# Mutating a nanobody against glutathione-dependent formaldehyde-activating protein

The target, glutathione-dependent formaldehyde-activating protein from Hyphomicrobiales (possibly a single domain of it): MAAGERISGKCLCEAVTFEATLTDGAMHVCHCSMCRRWTGGMLTYLSVDVGSLDLRGDALSVYRSSEWGERGFCARCGSSLFWRAADGSSADVSAQAVDDSGRFPFASEIFIDDKPGNYAFANETRKVTGEEFMAKAQESHAGG

The starting nanobody, numbered sequentially along the chain: EVQLVESGGGLVQAGGSLRLSCVASGITISDDIMAWYRQPPGNERDWVATIFKSSPQYADSVKGRFTVSRDNAKNTLYLQMNSLEPEDTATYYCWDLDNEIWGQGTLVTVSS

Predicted structure:
């Protein structure tokens, strides 16, 4: 989304807040094992312009979870808030940290090949494997 | 050239109906995630409806009143709007999520 909506979000205890500009305006789900372990479920997220992500609050903590990325969370209440690429190329915020999260269409599920077999969403979404997702991400960095 | 062109907007009385069209050129939209958004005067763009394959999703405010559909042979996305309310007054935009392209918008005005 070229002129994306500006959104705000907060952790459960409200001590950490953020504002950001959406890139595509849709909710996506990541089923990778790190996102599942980190959240206790799966990560529902909104992609944002990494330069637009304005974070506030002394309880904000950041964990470098892999050589590719870091995860922001509230050290007071534990809310998972964002993932950010280590190379500064992209950022995702928790869709559930944003008020009225039902106003976002549910478009895709990434790392579908890592999803445990005991659940599925009823929605028909574009399903993307980890390999497909990583290939697309490298193509986007090539500018086009 | 790649573009999305909306049409079918206009002035309608509350309780009335309109059908919006979005014609795509330069791309084929049959496999894309397509959406309708609306921008009320002085406000941000709000999601209205999305369709992927034959599966639609709707914002709560329009569910049961609006129907999104597509005609792949005509490369066209539609929005059927029934039981229109003054709160539905907005510029309506077509969005192709996969190609990241907006249409120019078509104005819908619902009078009381």
């Amino acid at each position: 989304m070229a002129a994306g909506e500006r959104i705000s979000g907060k952790c459960l205890c409200e001590a950490v807040t953020f504002e950001a500009t959406l890139t595509d305006g849709a909710m996506h789900v990541c089923h990778c094992s790190m996102c599942r372990r980190w959240t206790g479920g799966m990560l529902t997220y909104l992609s944002v312009d990494v330069g637009s992500l304005d974070l506030r609050g002394d309880a904000l903590s950041v964990y470098r979870s892999s050589e590719w990325g870091e995860r922001g969370f509230c050290a007071r209440c534990g809310s998972s808030l964002f993932w950010r690429a280590a190379d500064g190329s992209s950022a995702d915020v928790s869709a559930q940290a944003v008020d009225d999260s039902g106003r976002f269409p549910f478009a895709s599920e990434i790392f579908i090949d890592d999803k445990p077999g005991n659940y599925a969403f009823a929605n028909e979404t574009r399903k993307v494997t980890g390999e497909e997702f990583m290939a697309k991400a490298q193509e986007s960095h090539a500018g086009g | 050239e790649v573009q999305l062109v909306e049409s079918g907007g206009g002035l309608v009385q509350a309780g009335g109906s309109l059908r919006l069209s979005c014609v795509a050129s330069g791309i084929t939209i049959s496999d894309d995630i397509m959406a309708w958004y609306r921008q009320p005067p002085g406000n941000e763009r709000d999601w209205v409806a999305t369709i992927f394959k034959s599966s639609p999703q709707y914002a709560d405010s329009v569910k049961g009143r609006f129907t999104v559909s597509r005609d792949n042979a005509k490369n066209t996305l539609y929005l059927q709007m029934n039981s229109l309310e003054p709160e539905d007054t907005a510029t309506y935009y077509c969005w192709d999520l996969d190609n990241e392209i907006w249409g120019q918008g078509t104005l819908v005005t619902v009078s009381s």

Structures and outcomes here are computed, not measured, and every verdict on binding rests on a predicted interface score.

## F52N

The starting nanobody served as the first template, the design to build on and compare against. Its F52, in CDR2, packed against the target's E124, T125 and R126, and was changed to asparagine.

The modelled interface deteriorated sharply, and the nanobody could no longer be placed with confidence. A phenyl ring offers a broad, flat surface to the backbone and the nonpolar stems of charged side chains. A small polar amide probably could not cover that stretch of the target.

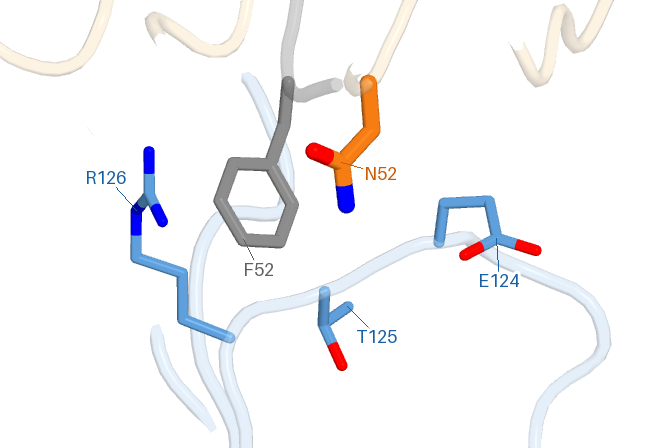
F52N beside the target's E124, T125 and R126, with the old side chain in gray, the new one in orange and target residues in blue. Throughout, dashed lines are the polar contacts of just the one model drawn; only those that persist from model to model count as bonds in the text.

## S54D/D98E/N99D

D98, in CDR3, formed a salt bridge with the target's R126. Neither S54 in CDR2 nor N99 in CDR3 had a steady contact.

This design came out ahead in the prediction and became the template. E98 kept the salt bridge, D54 and D99 made no lasting contact, and the nanobody's L97 now packed against the target's A107. Glutamate's extra methylene may have let CDR3 settle more comfortably while still reaching the arginine, but the gain belongs to the three mutations as a group.

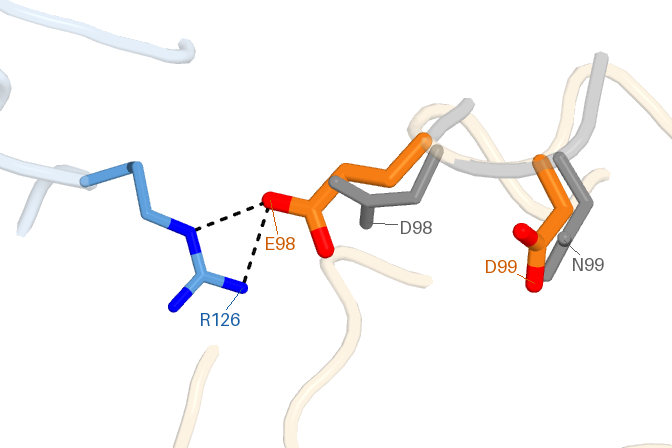
D98E and N99D, shown with the target's R126.

## S30E/E100D

S30 in CDR1 gained a negative charge, and E100 in CDR3 was shortened. Neither had been in steady touch with the target.

The pair was inferior by the score and was dropped. The new residues made no steady contacts either, while the framework residue Y37 lost its packing against the target's A2. Any effect was presumably indirect.

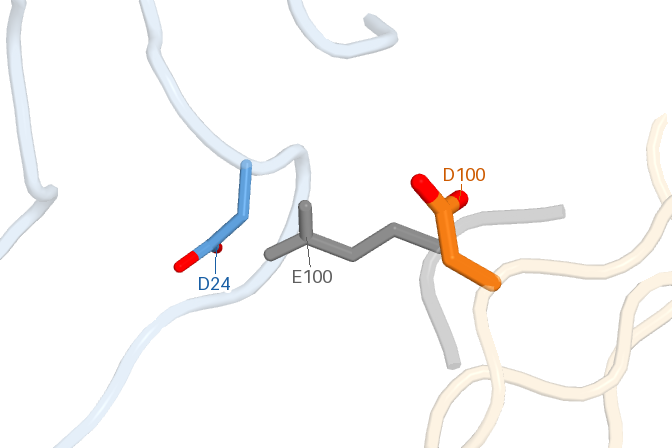
E100D, shown with the target's D24.

## I33P/T50I/L97P

I33 in CDR1 and L97 in CDR3 both rested on the target's A107, while T50 in CDR2 only grazed its P105.

Together, the mutations were predicted to be strongly deleterious, and no reliable pose emerged. Proline restricts the backbone and removes an amide hydrogen, so the two prolines may have distorted the loops that met A107. The damage could not be traced to one mutation.

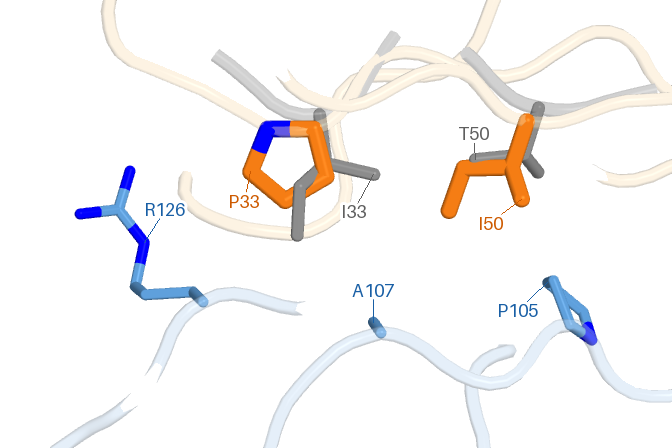
I33P and T50I near the target's P105, A107 and R126.

## T50H/F52P

Both mutations fell in CDR2. Histidine replaced the threonine that brushed the target's P105, and proline replaced the ring lying along its E124 to R126 stretch.

The design fell far behind the template in the prediction, with no dependable placement on the target. Losing the phenyl ring was a plausible cause, given F52N, although the bulkier histidine or the proline's backbone constraint could have contributed.

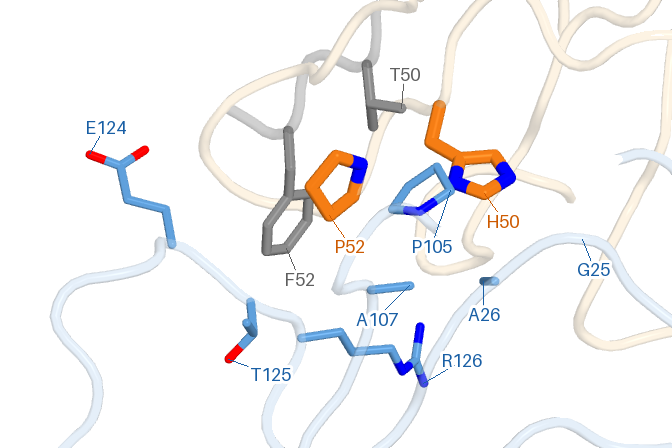
T50H and F52P with the target's G25, A26, P105, A107, E124, T125 and R126.

## T50I/F52L

The same two positions received aliphatic side chains, in place of T50's light touch on the target's P105 and F52's packing on its E124, T125 and R126.

This combination was expected to hurt badly, and its pose was uncertain. Leucine is hydrophobic but branched rather than flat, so position 52 may need a particular shape as well as a nonpolar surface. With T50I also present, that remained an inference.

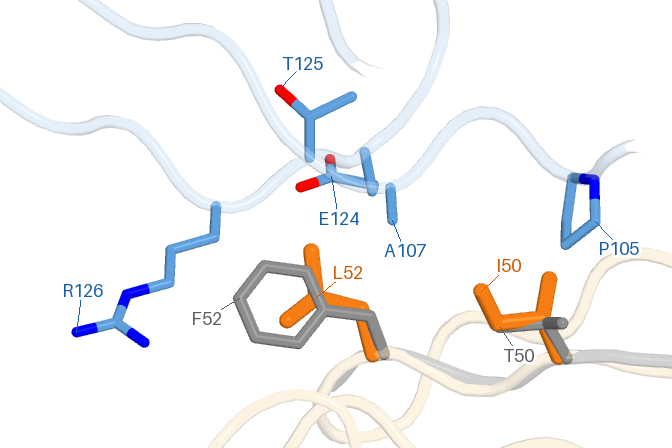
T50I and F52L near the target's P105, A107 and E124 to R126.

## E100D

Here E100, which had no steady target contact, was shortened on its own.

The modelled interface deteriorated, and the template stayed. D100 made no steady contact, and a backbone hydrogen bond between the nanobody's R45 and the target's E5 disappeared. This mutation therefore did not need S30E to lower the prediction. The local contacts did not explain why, though both designs carrying it lost a framework contact near the target's N-terminus.

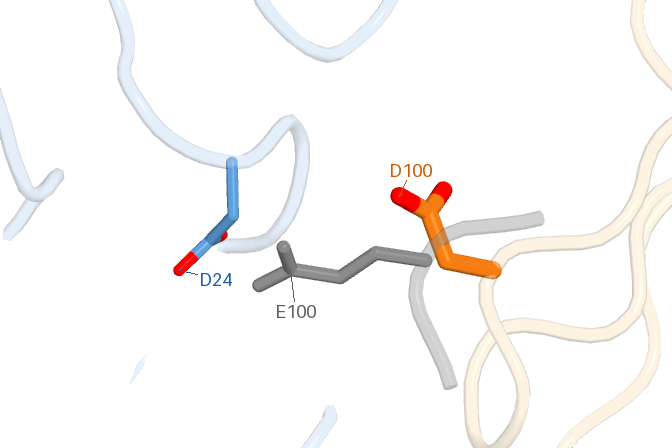
The single mutation E100D, with the target's D24.

## S55N/E98W

S55, in CDR2, packed against the target's E124, and E98 held the salt bridge to its R126.

By the score, this design was far inferior, and it yielded no trustworthy pose. Tryptophan can stack against arginine, but it cannot replace the attraction between opposite charges, and it needs much more room. That was a likely cost, though S55N was not tested separately.

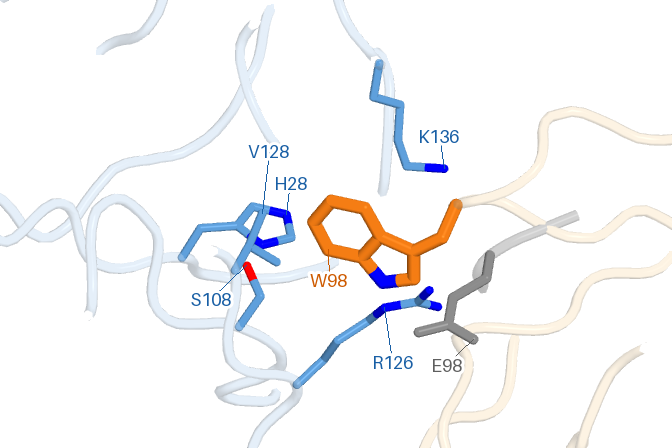
E98W among the target's H28, S108, R126, V128 and K136.

## D31A/F52W/L97R

All three CDRs changed. D31 had a backbone hydrogen bond to the target's R126, F52 covered its E124 to R126 stretch, and L97 leaned on its A107.

The prediction put the design far behind, without settling on a pose. The larger indole may not have fitted where the phenyl ring lay, and arginine brought a long, charged side chain to a nonpolar contact. Either could account for the result, and D31A could not be cleared.

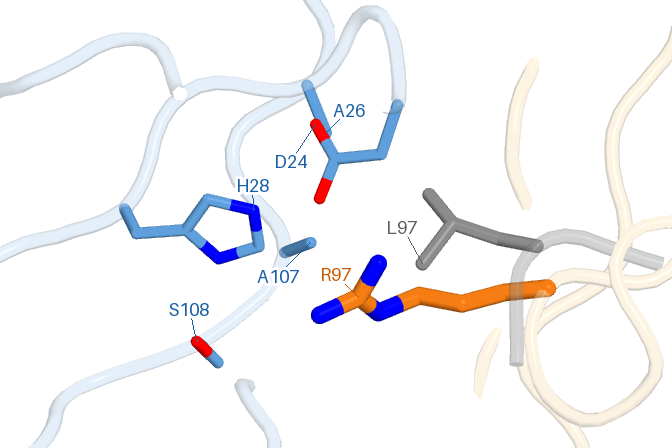
L97R laid onto the template's pose, with the target's D24, A26, H28, A107 and S108.

## D31Y/F52Y

Tyrosine replaced both D31, with its backbone hydrogen bond to the target's R126, and F52, which packed against that arginine and the adjoining E124 and T125.

The modelled interface deteriorated severely, even though Y31 kept the hydrogen bond and Y52 packed on the same residues. The nanobody's S55 gained a hydrogen bond to the target's E124, but K53 lost its packing there and L97 came away from A107. The added bulk may have nudged the neighbors out of place, although these shifts hardly explained so large a drop.

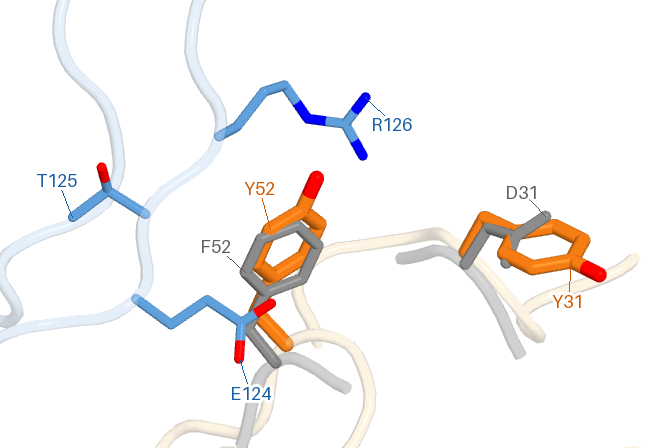
D31Y and F52Y with the target's E124, T125 and R126.

## I33V

I33, which packed on the target's A107, was trimmed by a single carbon.

That alone was predicted to be highly deleterious, leaving the binding mode unresolved. Alanine projects very little from a surface, so its partner must supply the reach. Valine was probably too short to fill the space.

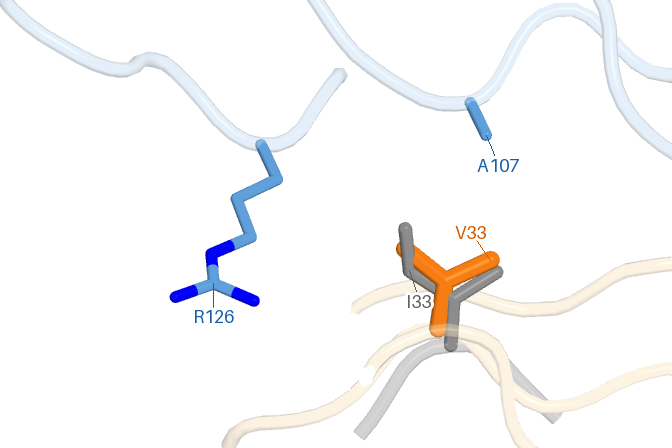
I33V next to the target's A107 and R126.

## D31A/I33F/F52Y

These mutations altered D31, whose backbone hydrogen bond went to the target's R126; I33, which sat on A107; and F52, which lay along E124 to R126.

The design scored as far inferior to the template and had no convincing pose. A rigid ring at 33 and an extra hydroxyl at 52 may have crowded neighboring parts of the interface, but their effects could not be separated from each other or from D31A.

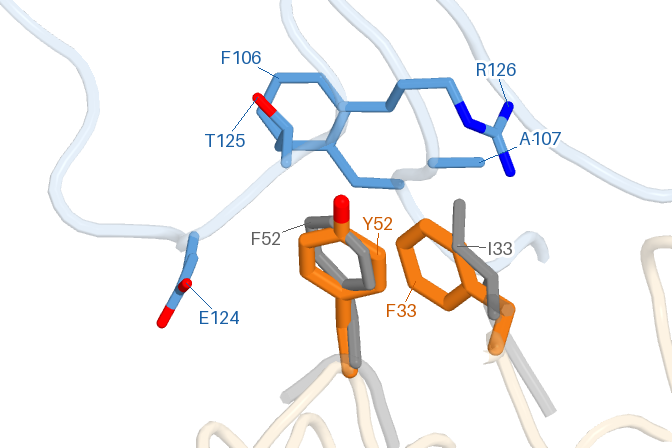
I33F and F52Y with the target's F106, A107, E124, T125 and R126.

## I33L/T50I/W95Y

I33 packed against the target's A107. T50 made only glancing contact with its P105, as did W95, at the base of CDR3, with its D24.

The combination was predicted to be about neutral, so the template was kept. The pose shifted: L33 reached both A107 and R126, I50 packed on P105, and Y95 still only skimmed D24.

Elsewhere on the nanobody, Y37 traded the target's A2 for packing and a hydrogen bond to the backbone of D24, and Q39 picked up A2. D31 lost its hydrogen bond to R126, while E44 moved away from the target's like-charged E5. Gains and losses apparently balanced. Leucine may have supplied the reach that valine lacked, and T50I proved tolerable in this company.

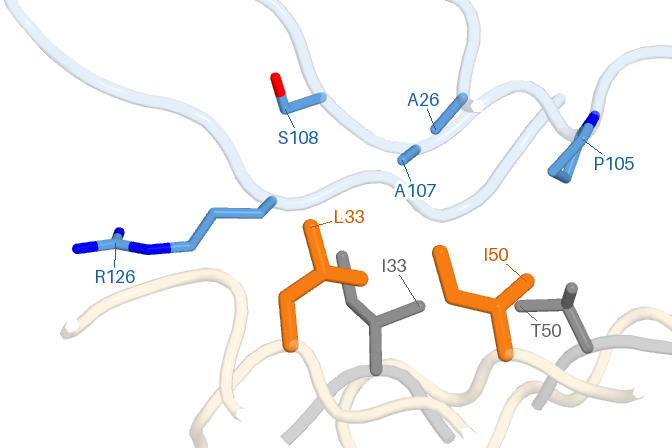
I33L and T50I with the target's A26, P105, A107, S108 and R126.

## D31N/L97I

Both substitutions preserved size. D31, with its backbone hydrogen bond to the target's R126, lost its charge, and L97, on the target's A107, became beta-branched.

The modelled interface improved, making this the new template. N31 kept the hydrogen bond, which evidently did not require an acidic side chain. I97 packed on the target's P105 in place of A107, and the nanobody's W95 now packed on A3. Isoleucine may have fitted well against the nonpolar proline ring, but neither mutation was tested alone.

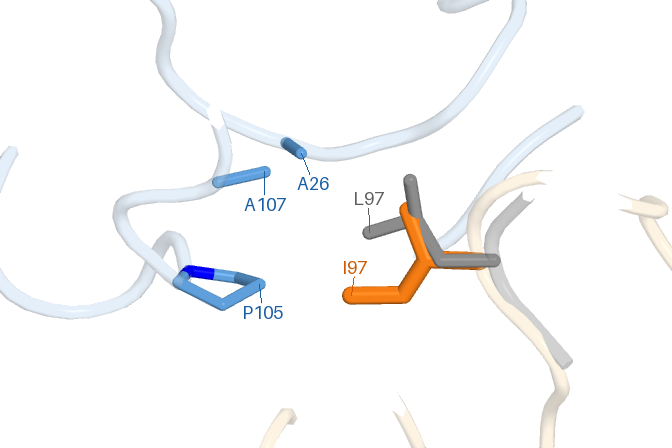
L97I beside the target's A26, P105 and A107.

## W95V

W95, now packed against the target's A3, was replaced with the much smaller valine.

The mutation was predicted to be beneficial and was carried into the template. V95 had no steady target contact, and the nanobody's Y37 lost its packing on A2, so the contacts did not account for the gain. Removing the bulky indole may have let the surrounding surfaces sit together more easily.

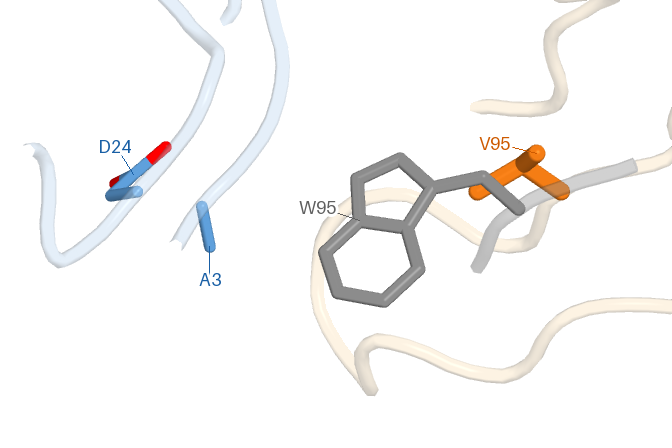
W95V with the target's A3 and D24.

## F52W/S55H/E98D

F52 lay along the target's E124 to R126, S55 touched its E124, and E98 was paired with its R126.

This design came out far behind in the prediction, and its placement was unreliable. Aspartate at 98 had formed the salt bridge in the starting nanobody, so suspicion fell more on the two larger side chains in CDR2, which may have crowded the area around E124.

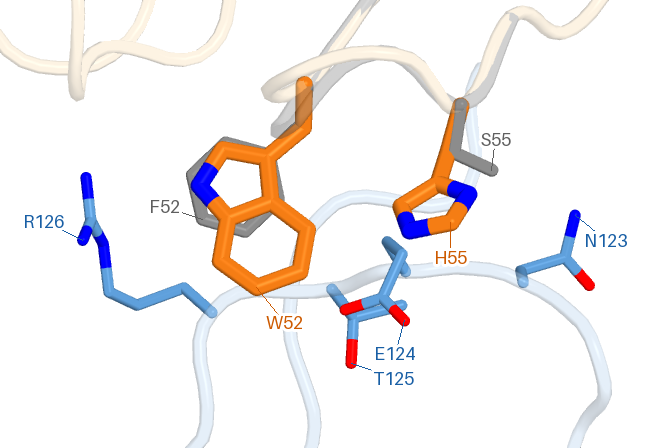
F52W and S55H laid onto the template's pose, with the target's N123, E124, T125 and R126.

## I33E/Q57V

I33 rested on the target's A107. Q57, in CDR2, packed on its F106 and hydrogen-bonded to that residue's backbone.

The pair was expected to hurt greatly, and no credible pose was found. Glutamate put a charge at a nonpolar contact, while valine's side chain cannot form a hydrogen bond. Either change might have been enough.

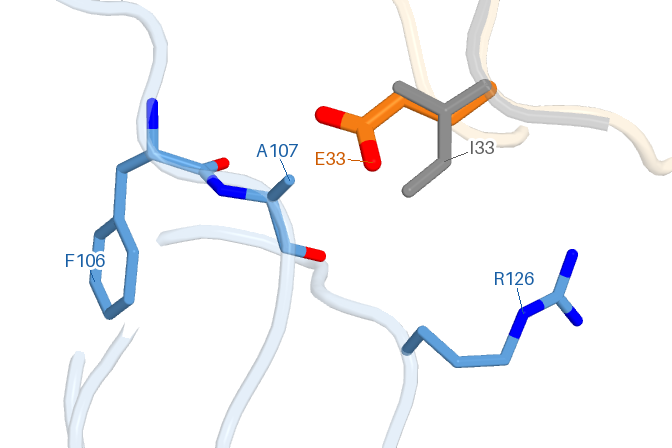
I33E laid onto the template's pose, with the target's F106, A107 and R126.

## What this target wants from a binder

The best design carried D31N/S54D/W95V/L97I/D98E/N99D. It was far superior to the starting nanobody by the score, with a confidently predicted interface.

Its sequence: EVQLVESGGGLVQAGGSLRLSCVASGITISNDIMAWYRQPPGNERDWVATIFKDSPQYADSVKGRFTVSRDNAKNTLYLQMNSLEPEDTATYYCVDIEDEIWGQGTLVTVSS

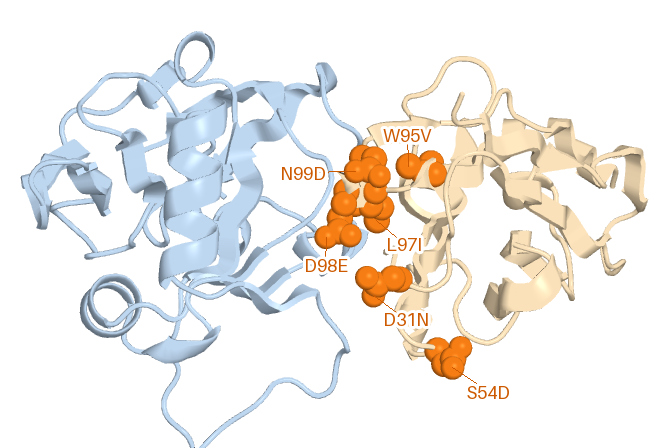
The whole final complex, with the target in pale blue, the nanobody in pale orange and the side chains that differ from the start as orange spheres.

Along the target's E124 to R126 stretch, the predictions favor phenylalanine at nanobody position 52. Every design that replaced it fell far behind, though only asparagine was tried alone. They also favor an acid at 98 to pair with R126, glutamate in the best design, along with N31's backbone hydrogen bond to R126 and K53 and S55 against E124.

On the target's R103 to A107 patch, the predictions favor well-fitted nonpolar side chains: isoleucine at 33 for A107, with leucine a possible alternative, and isoleucine at 97 for P105. W47 covered R103 to P105, and Q57 offered a polar group to the backbone of F106. The framework's E44, R45 and W102 met the target's N-terminal residues, where E44 remained close to the like-charged E5. Those framework residues and W47 were never varied.

Away from the steady contacts, the predictions favor valine over tryptophan at 95 and glutamate over aspartate at 100. They argue against shortening I33 or replacing F52 and, less directly, against prolines or charges at 33 and 97, bulk at 55 and loss of the acid at 98.